# A helical minibinder against an SGNH hydrolase-type esterase

The binder covered a surface formed by two stretches of the target, far apart in sequence but adjacent in the fold. Their helices and loops presented a hydrophobic patch bordered by arginines, amide side chains and exposed backbone. The target was an SGNH hydrolase-type esterase domain-containing protein from Bacillota, and the binder had 71 residues. All structures and outcomes here came from computation, not from experimental measurement.

Target sequence: MLLWIITSWRLIMSIHEDFEDCPLQNIIRDGGMMNIFRTIGCIGDSLASGEFEYWDNGQKGYWDFYEYSWGKQIERITGISVTNFSRGGMTAFHMYQEADKQDGPNADIAHLFDPFNLKQGYIIALGVNDLKGKNNLNDLYEGNVGSAKTDICLEDYNKNANTFVGWYAKIIQRIQKMQPHTKFFLVTMPDEGTGNWKEESHAKALHEIADYLKNCYVIDLYHEAPKYDEEFRSKYFCGHMNAMGYLLTAHYFMTYIDWIIRHNVHDFRFVQFIGSDKIPFALGKEAAEKQQQENDKKNAAKEKVLVSGMSND

Starting binder: SIEEEILEALMKIKDEPDEEKVKELQRELARFIKENGYEEALQDVKVMMVERGVADARLARIYQNVVEEIQ

Co-folded model of the target and the binder:
């Protein structure tokens, strides 16, 4: 009896661990635990902006269907307010440099760093243009993808190195300075099955950033999604994503974020209170640090009570 | 615990088929939490949902609706 019970318990644990290690094994329909968010910001390029390619009389054209972007699909499915900070051709460098502009051609990414326009969480889908765009890696970053430990200055993001990692992290760190509890979901490039080193290098860089910065989690399409080979692309792409590709991507992100929350639920305790009286959006570095300090005191005191206080008497 | 009482209330709301009753129950729970200062306990209910294996999209949505009514 005891051996049978122990053996059965180990089998159940083994089965459970296998499902828990496969974030895209069972695609969900309804957002799951992502529904604890009220607001999400999408930081991206033409794939985030909902750009389609079409053919008319043998000529290729482009059409922006923001209503069919994966961000708007998530909003429709879940009811979460999704704001799109995306533009075709966007890089981490240009996103940081242009997001403070209020007028002109960058209005679609404007106000990203406005402390009154912060979101509870962000999905960041950047890197394709940085690494695969003609001459961009060399022109923007002197040929350097970079690494988190050498390129990220935790104390002052203005001292970050001039690398892809340095500029990508700078976006996150600037937002964290204003609201340290904000969550970030970092989307890797998918594996296209061609052996392109830039796809693997991007995934490695994003994992390093997520390990080095707080409140960052990787949506790892490179390792966990199907290969985006020619058969996959024939179904979900026409140059850019087709309508089915955008919908599939929305479901991948919801499924992955649900998995991330379920496996890290203690990290997500405060998400729905970000921007409330309990955890207000900060209006600057000092306000953000004061709020973080107060939250840390509350969490330490609460954990101490839970550990030491085992009775209500 | 108060966290257990809040979770039980959320699960009862999840089982209610009448959407007008759901809205009323959400407002009543939000008022209860706000009037008694239980907002911090509500953050731990989220953890409890997952650890007890009851978390789903509808329960998370009802939770979100209650939070919005508090604010």
């Amino acid at each position: 009896m005891l051996l049978w019970i122990i053996t059965s318990w180990r089998l159940i644990m083994s089965i459970h661990e296998d499902f828990e290690d496969c974030p895209l094994q069972n695609i969900i329909r309804d957002g799951g635990m992502m529904n604890i968010f009220r607001t999400i910001g999408c930081i991206g390029d033409s794939l985030a902006s909902g750009e389609f390619e079409y053919w008319d009389n043998g000529q290729k054209g482009y059409w922006d269907f923001y209503e069919y972007s994966w961000g708007k699909q998530i909003e429709r499915i879940t009811g979460i307010s999704v704001t799109n900070f995306s533009r075709g051709g966007m890089t981490a460098f240009h996103m940081y440099q242009e997001a403070d502009k209020q007028d002109g051609p960058n209005a679609d990414i404007a106000h990203l760093f406005d402390p009154f326009n912060l979101k509870q969480g962000y999905i960041i889908a950047l890197g394709v243009n940085d690494l695969k765009g003609k001459n961009n890696l060399n022109d923007l970053y002197e040929g350097n993808v970079g690494s988190a430990k050498t390129d990220i200055c935790l104390e002052d993001y203005n001292k970050n190195a001039n690398t892809f990692v340095g500029w990508y992290a700078k976006i996150i760190q600037r937002i964290q300075k204003m609201q340290p509890h904000t969550k970030f979901f970092l989307v890797t490039m998918p594996d296209e099955g061609t052996g392109n080193w830039k796809e693997e290098s991007h995934a490695k860089a994003l994992h390093e950033i997520a390990d080095y910065l707080k409140n960052c989690y990787v949506i790892d399409l490179y390792h966990e999604a199907p290969k985006y080979d020619e058969e996959f692309r024939s179904k979900y792409f026409c140059g850019h994503m087709n309508a089915m590709g955008y919908l599939l991507t929305a479901h991948y992100f919801m499924t992955y974020i649900d998995w991330i929350i379920r496996h890290n639920v203690h990290d997500f305790r405060f998400v729905q209170f970000i921007g409330s009286d309990k955890i207000p959006f900060a209006l600057g570095k000092e306000a953000a640090e004061k709020q973080q300090q107060e939250n840390d005191k509350k969490n330490a005191a609460k954990e101490k009570v839970l550990v030491s206080g085992m009775s209500n008497d | 615990s108060i966290e257990e009482e809040i979770l039980e209330a959320l699960m009862k709301i999840k089982d209610e088929p009448d959407e007008e009753k759901v809205k009323e129950l959400q407002r009543e729970l939000a008022r209860f939490i706000k009037e008694n200062g239980y907002e911090e306990a509500l953050q731990d209910v989220k953890v409890m949902m997952v650890e007890r294996g009851v978390a789903d999209a509808r329960l998370a949505r009802i939770y979100q609706n209650v939070v919005e009514e508090i604010q």

Binder helix 3 lay against target V265, H266, R269, F270 and F273, and the following loop met M33 and R262. Binder helix 4 ran from target D30 and G32 past N35 to R38 and Q272.

## Trial 1: D44R + A57L

Binder D44, in helix 3, formed a salt bridge with target R269, while A57, in helix 4, rested against target D30 and G32. The pair was predicted to destabilize the complex severely, and the starting design was kept. No reliable pose emerged. Arginine may have repelled R269, or leucine may have crowded the target loop.

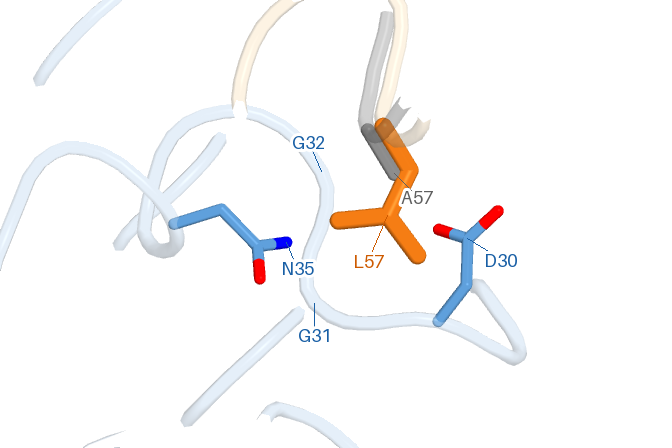
A57L overlaid on the earlier pose near target D30, G32 and N35, with the old side chain gray, the new one orange and target residues blue. In every panel, a dashed line is a polar contact in that particular model; the text follows the consensus of the predictions, so the two can differ.

## Trial 2: D44Y + A57H + R61N + Q71N

Binder D44 and A57 changed again, along with R61, hydrogen-bonded to target N35, and the terminal Q71, which bonded to target R38 and touched S276. The modelled interaction got much weaker. The binder could not be placed with confidence, though a lost salt bridge and extra bulk at position 57 were again plausible causes.

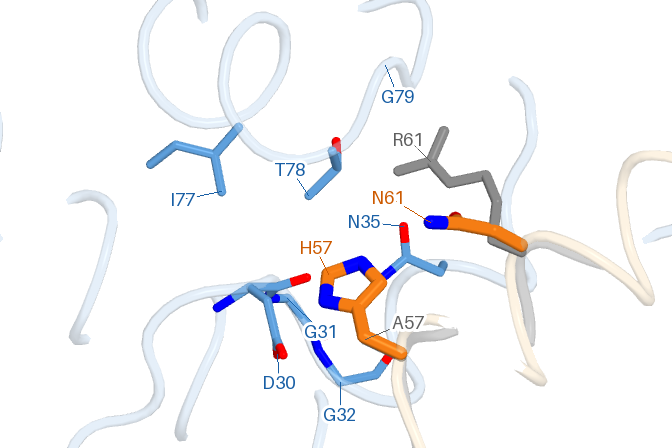
A57H and R61N superimposed on the earlier pose, beside target D30, G32, N35 and T78.

## Trial 3: A41E

Binder A41 sat in helix 3 without a lasting target contact. Glutamate there was predicted to destabilize the complex. It found no steady partner either, and binder E39 lost its contact with target K278. Any effect was probably indirect, perhaps from adding charge to an already acidic stretch.

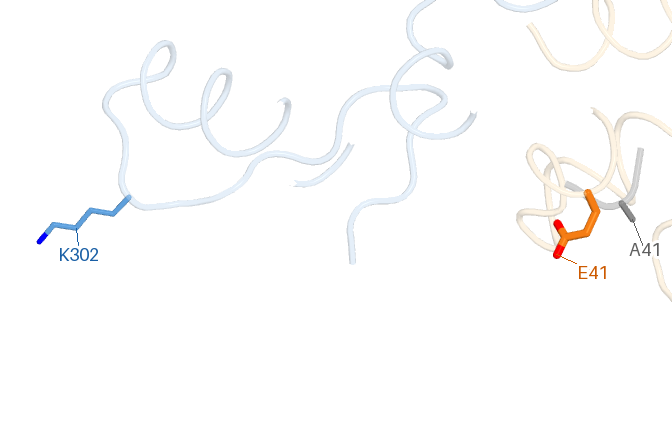
A41E, shown with target K302.

## Trial 4: E40G + V67H

Binder E40, in helix 3, had no consistent partner, whereas V67, in helix 4, leaned on target Q272. A far weaker modelled interaction resulted, with no trustworthy pose. Glycine may have loosened the helix, or histidine may have fitted poorly where a compact hydrophobic residue had been.

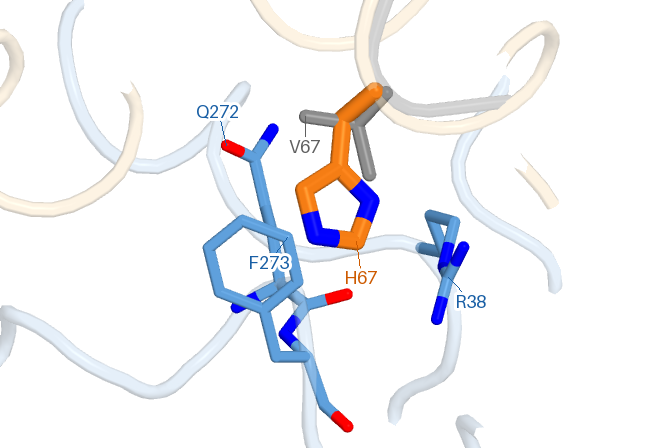
V67H laid onto the earlier pose, near target R38, Q272 and F273.

## Trial 5: R61E

This substitution reversed the charge of binder R61, the helix 4 partner of target N35. It was predicted to destabilize the complex greatly. The new contacts were uncertain, but the single change showed that this position mattered. Glutamate cannot donate hydrogen bonds as arginine does, which may explain the loss.

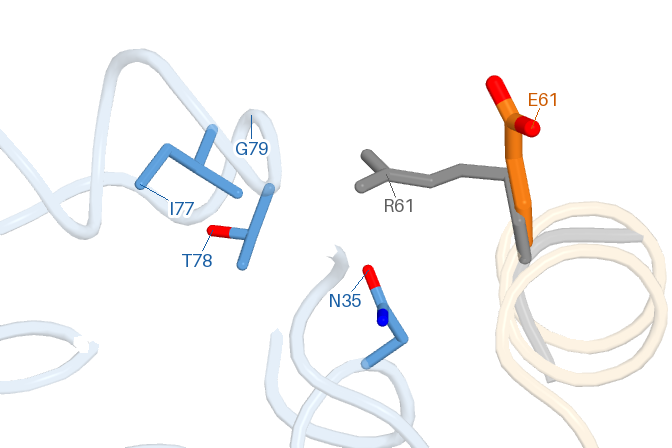
R61E overlaid on the earlier pose, with target N35, I77, T78 and G79.

## Trial 6: L42F + A55I

Binder L42, in helix 3, touched target F273. In the loop, A55 lay against target M33 and hydrogen-bonded through its backbone to R262. The modelled interaction weakened sharply, leaving no dependable pose. Both replacements were larger, so either could have overfilled its site.

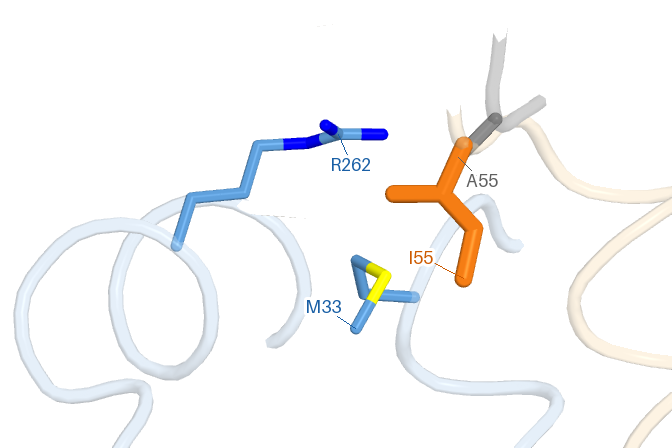
A55I beside target M33 and R262.

## Trial 7: L42W

Binder L42, next to target F273, now changed alone. Tryptophan was predicted to be strongly destabilizing. It still touched F273, so the contacts did not explain the result. A large ring may simply have been hard to accommodate there.

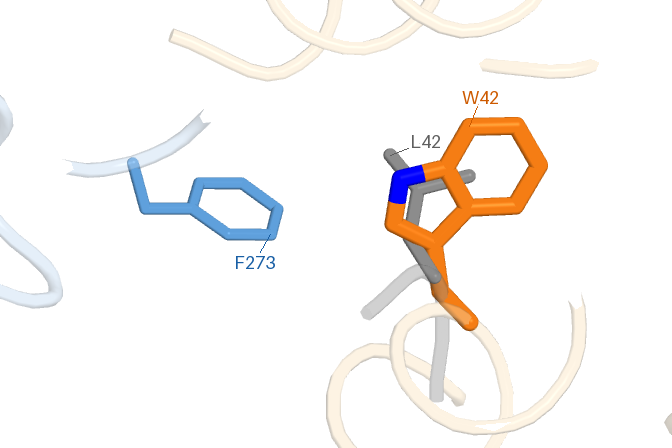
L42W next to target F273.

## Trial 8: Q64N

Binder Q64, in helix 4, rested against target R38. Shortening it by one methylene was predicted to stabilize the complex, and this variant became the best design so far.

N64 hydrogen-bonded to the backbone of target N35 and I36 and nestled against I36 and Q272. The shorter side chain probably held its amide at a better distance from that backbone. This apparently outweighed three losses: binder V47 left target R269, and binder E51 and Q71 lost their hydrogen bonds to target H266 and R38, respectively.

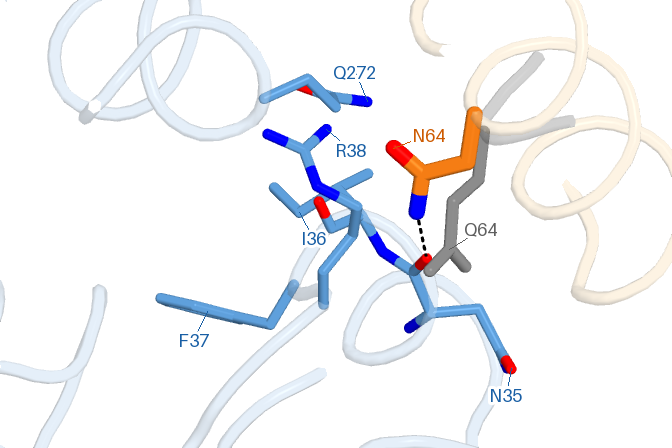
Q64N among target N35, I36, F37, R38 and Q272.

## Trial 9: L42F + V47S + V50N + R61A

In the design carrying N64, binder L42 touched target F273, V47 met V265 and H266, V50 met R262 and V265, and R61 lay against N35. Replacing all four made the modelled interaction much weaker. No pose was convincing. Polar residues in place of the valines may have covered the hydrophobic V265 poorly, although positions 42 and 61 had each been sensitive alone.

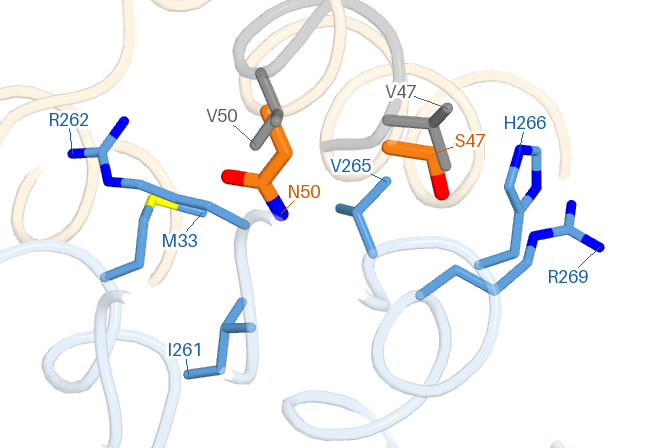
V50N and V47S placed on the earlier pose, facing target M33, R262, V265 and H266.

## Trial 10: E39D + V47K + A57L + Q71L

Binder E39 contacted target K278, V47 covered V265 and H266, A57 adjoined D30 and G32, and Q71 touched S276. The set was predicted to destabilize the complex heavily, and the binder's placement was unresolved. Lysine near target R269 and renewed bulk at binder position 57 were both possible causes.

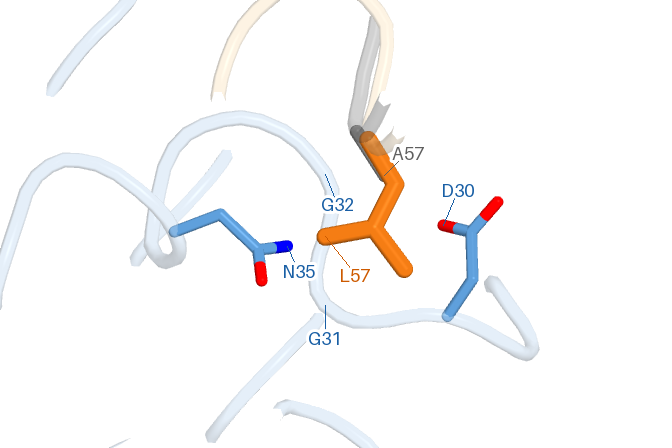
A57L superimposed on the earlier pose, by target D30, G31, G32 and N35.

## Trial 11: Q43E + K46F + A60F + V67K

In helix 3, binder Q43 lay on target F270 and F273, while K46 hydrogen-bonded to Q272 and the backbone of F268 and R269. In helix 4, binder A60 touched target N35, and V67 touched Q272 and F273. The modelled interaction became far weaker. Without a reliable pose, the cause stayed open. Phenylalanine may not have fitted at position 60, or the new charges may have suited the target's aromatic rings poorly.

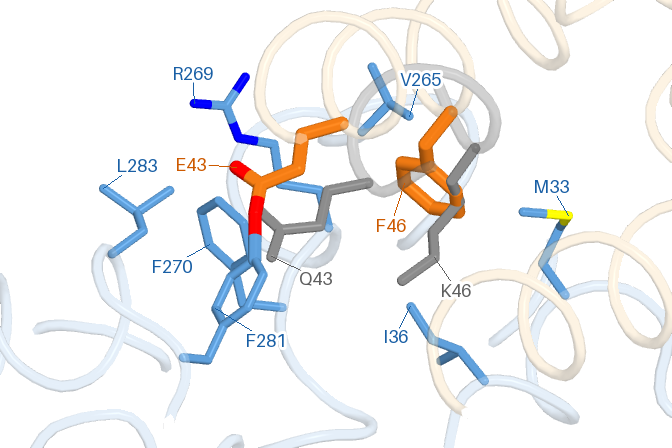
K46F and Q43E with target M33, I36, V265, R269 and F270.

## Trial 12: R61K + E68L

Both residues belonged to binder helix 4, where R61 touched target N35 and E68 formed a salt bridge with target R38. Together the substitutions were predicted to stabilize the complex, and both were carried forward.

K61 stayed against N35 and added a hydrogen bond to the backbone of target T78. L68 remained against R38 without the salt bridge, and binder V47 regained target R269. Lysine's ammonium group suits a backbone carbonyl and may have helped, but neither substitution was tested alone.

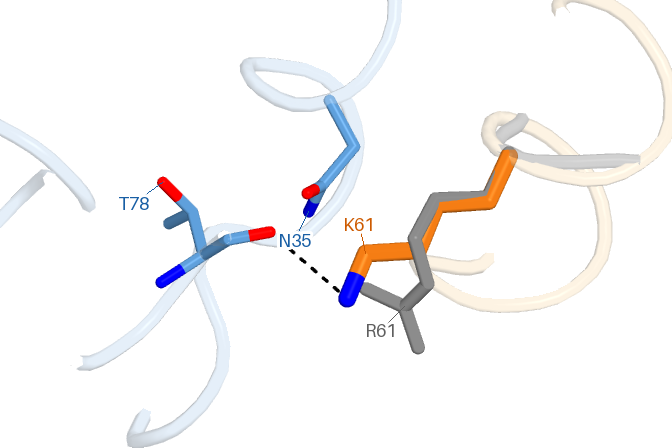
R61K near target N35 and T78, with the old binder laid onto the new pose.

## Trial 13: D56N

Binder D56, in the loop before helix 4, only grazed target G32, M33 and R262. With asparagine the modelled interaction got weaker, and the variant was set aside. N56 brushed the same residues, so the contacts offered no explanation.

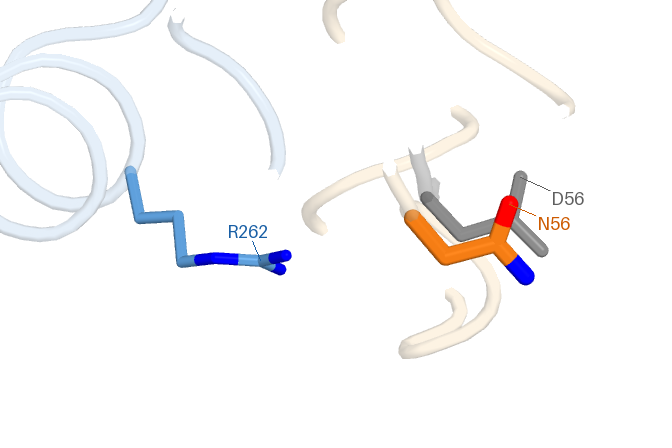
D56N beside target R262.

## Trial 14: E40D + K46F + D56N + Y63L

Binder E40 lacked a steady partner, D56 skimmed the target, and Y63, in helix 4, touched target Q272. Binder K46 still bonded to target Q272 and the backbone of F268 and R269. The modelled interaction got stronger, and all four substitutions entered the best design so far.

F46 traded the hydrogen bonds for packing among target M33, I36, V265, F268 and R269, a largely hydrophobic site that probably suited its ring. D40 formed a salt bridge with target K278, L63 kept the Q272 contact, and N56 remained peripheral. Binder Q43 also reached target R269, while N64 and the backbone of A60 gained hydrogen bonds to Q272.

No single substitution could take the credit. K46F had appeared in a destabilizing set in trial 11, and D56N, unfavorable alone, may merely have been offset by its companions.

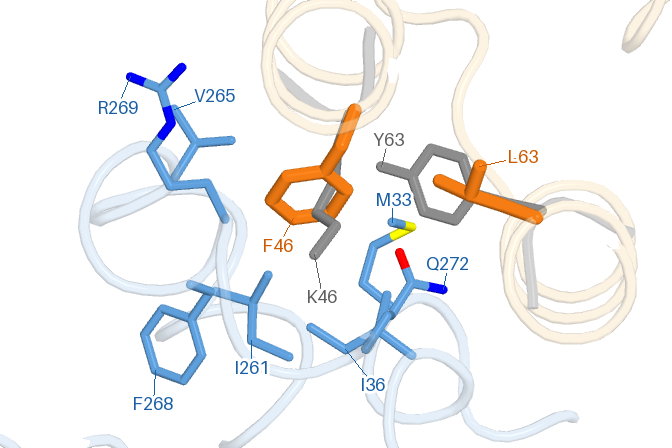
K46F and Y63L among target M33, I36, V265, F268, R269 and Q272.

## Trial 15: Q43M + F46M + V47E + L63R

Binder Q43 touched target R269, F270 and F273, F46 occupied the hydrophobic site, V47 covered V265, H266 and R269, and L63 met Q272. These substitutions were predicted to destabilize the complex greatly and were not kept.

The binder shifted. M46 retained the same neighbors, but E47 kept only V265, M43 exchanged F273 for F281, and R63 bonded to the backbone of R269. Binder E39 and Q71 gained contacts, while the D40 salt bridge, the L42 contact and the A60 hydrogen bond disappeared. Placing a charge against V265 may have contributed.

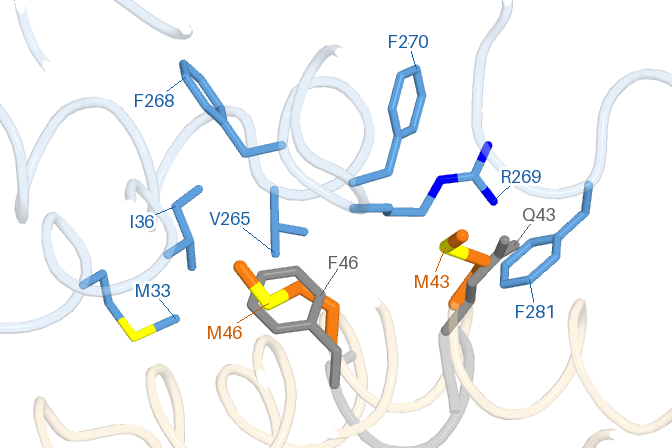
F46M and Q43M with target M33, I36, V265, R269, F270 and F281.

## What the predictions favor

The best design overall came from trial 14 and carried E40D + K46F + D56N + R61K + Y63L + Q64N + E68L. Its modelled interaction was far stronger than the starting design's, and its interface was predicted with confidence.

Final binder: SIEEEILEALMKIKDEPDEEKVKELQRELARFIKENGYEDALQDVFVMMVERGVANARLAKILNNVVLEIQ

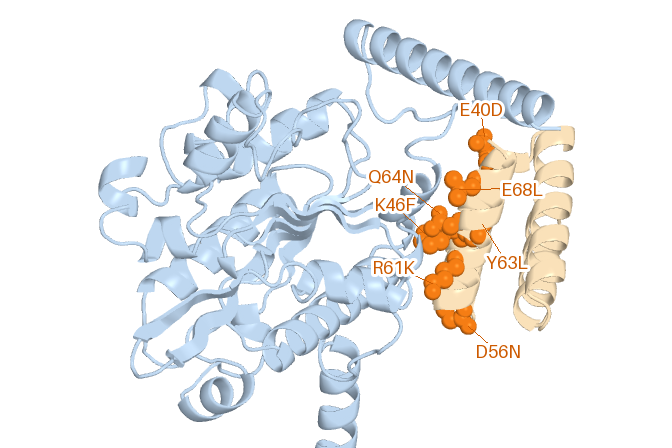
The whole final complex, with the target pale blue, the binder pale orange and side chains that differ from the start as orange spheres.

On binder helix 3, the predictions favored hydrophobic cover: phenylalanine at 46 against target M33, I36 and F268, valines at 47 and 50 over V265, and leucine at 42 beside F273. At the edge, aspartate at 40 paired with target K278. On helix 4, they favored hydrogen-bond donors reaching the target backbone, most clearly asparagine at 64, along with lysine at 61.

The clearest things to avoid were tryptophan at 42 and glutamate at 61, followed by A41E and D56N alone. Combined substitutions suggested, less certainly, keeping binder positions 55, 57 and 60 small, retaining aspartate at 44, and avoiding polar or charged replacements for the valines at 47, 50 and 67.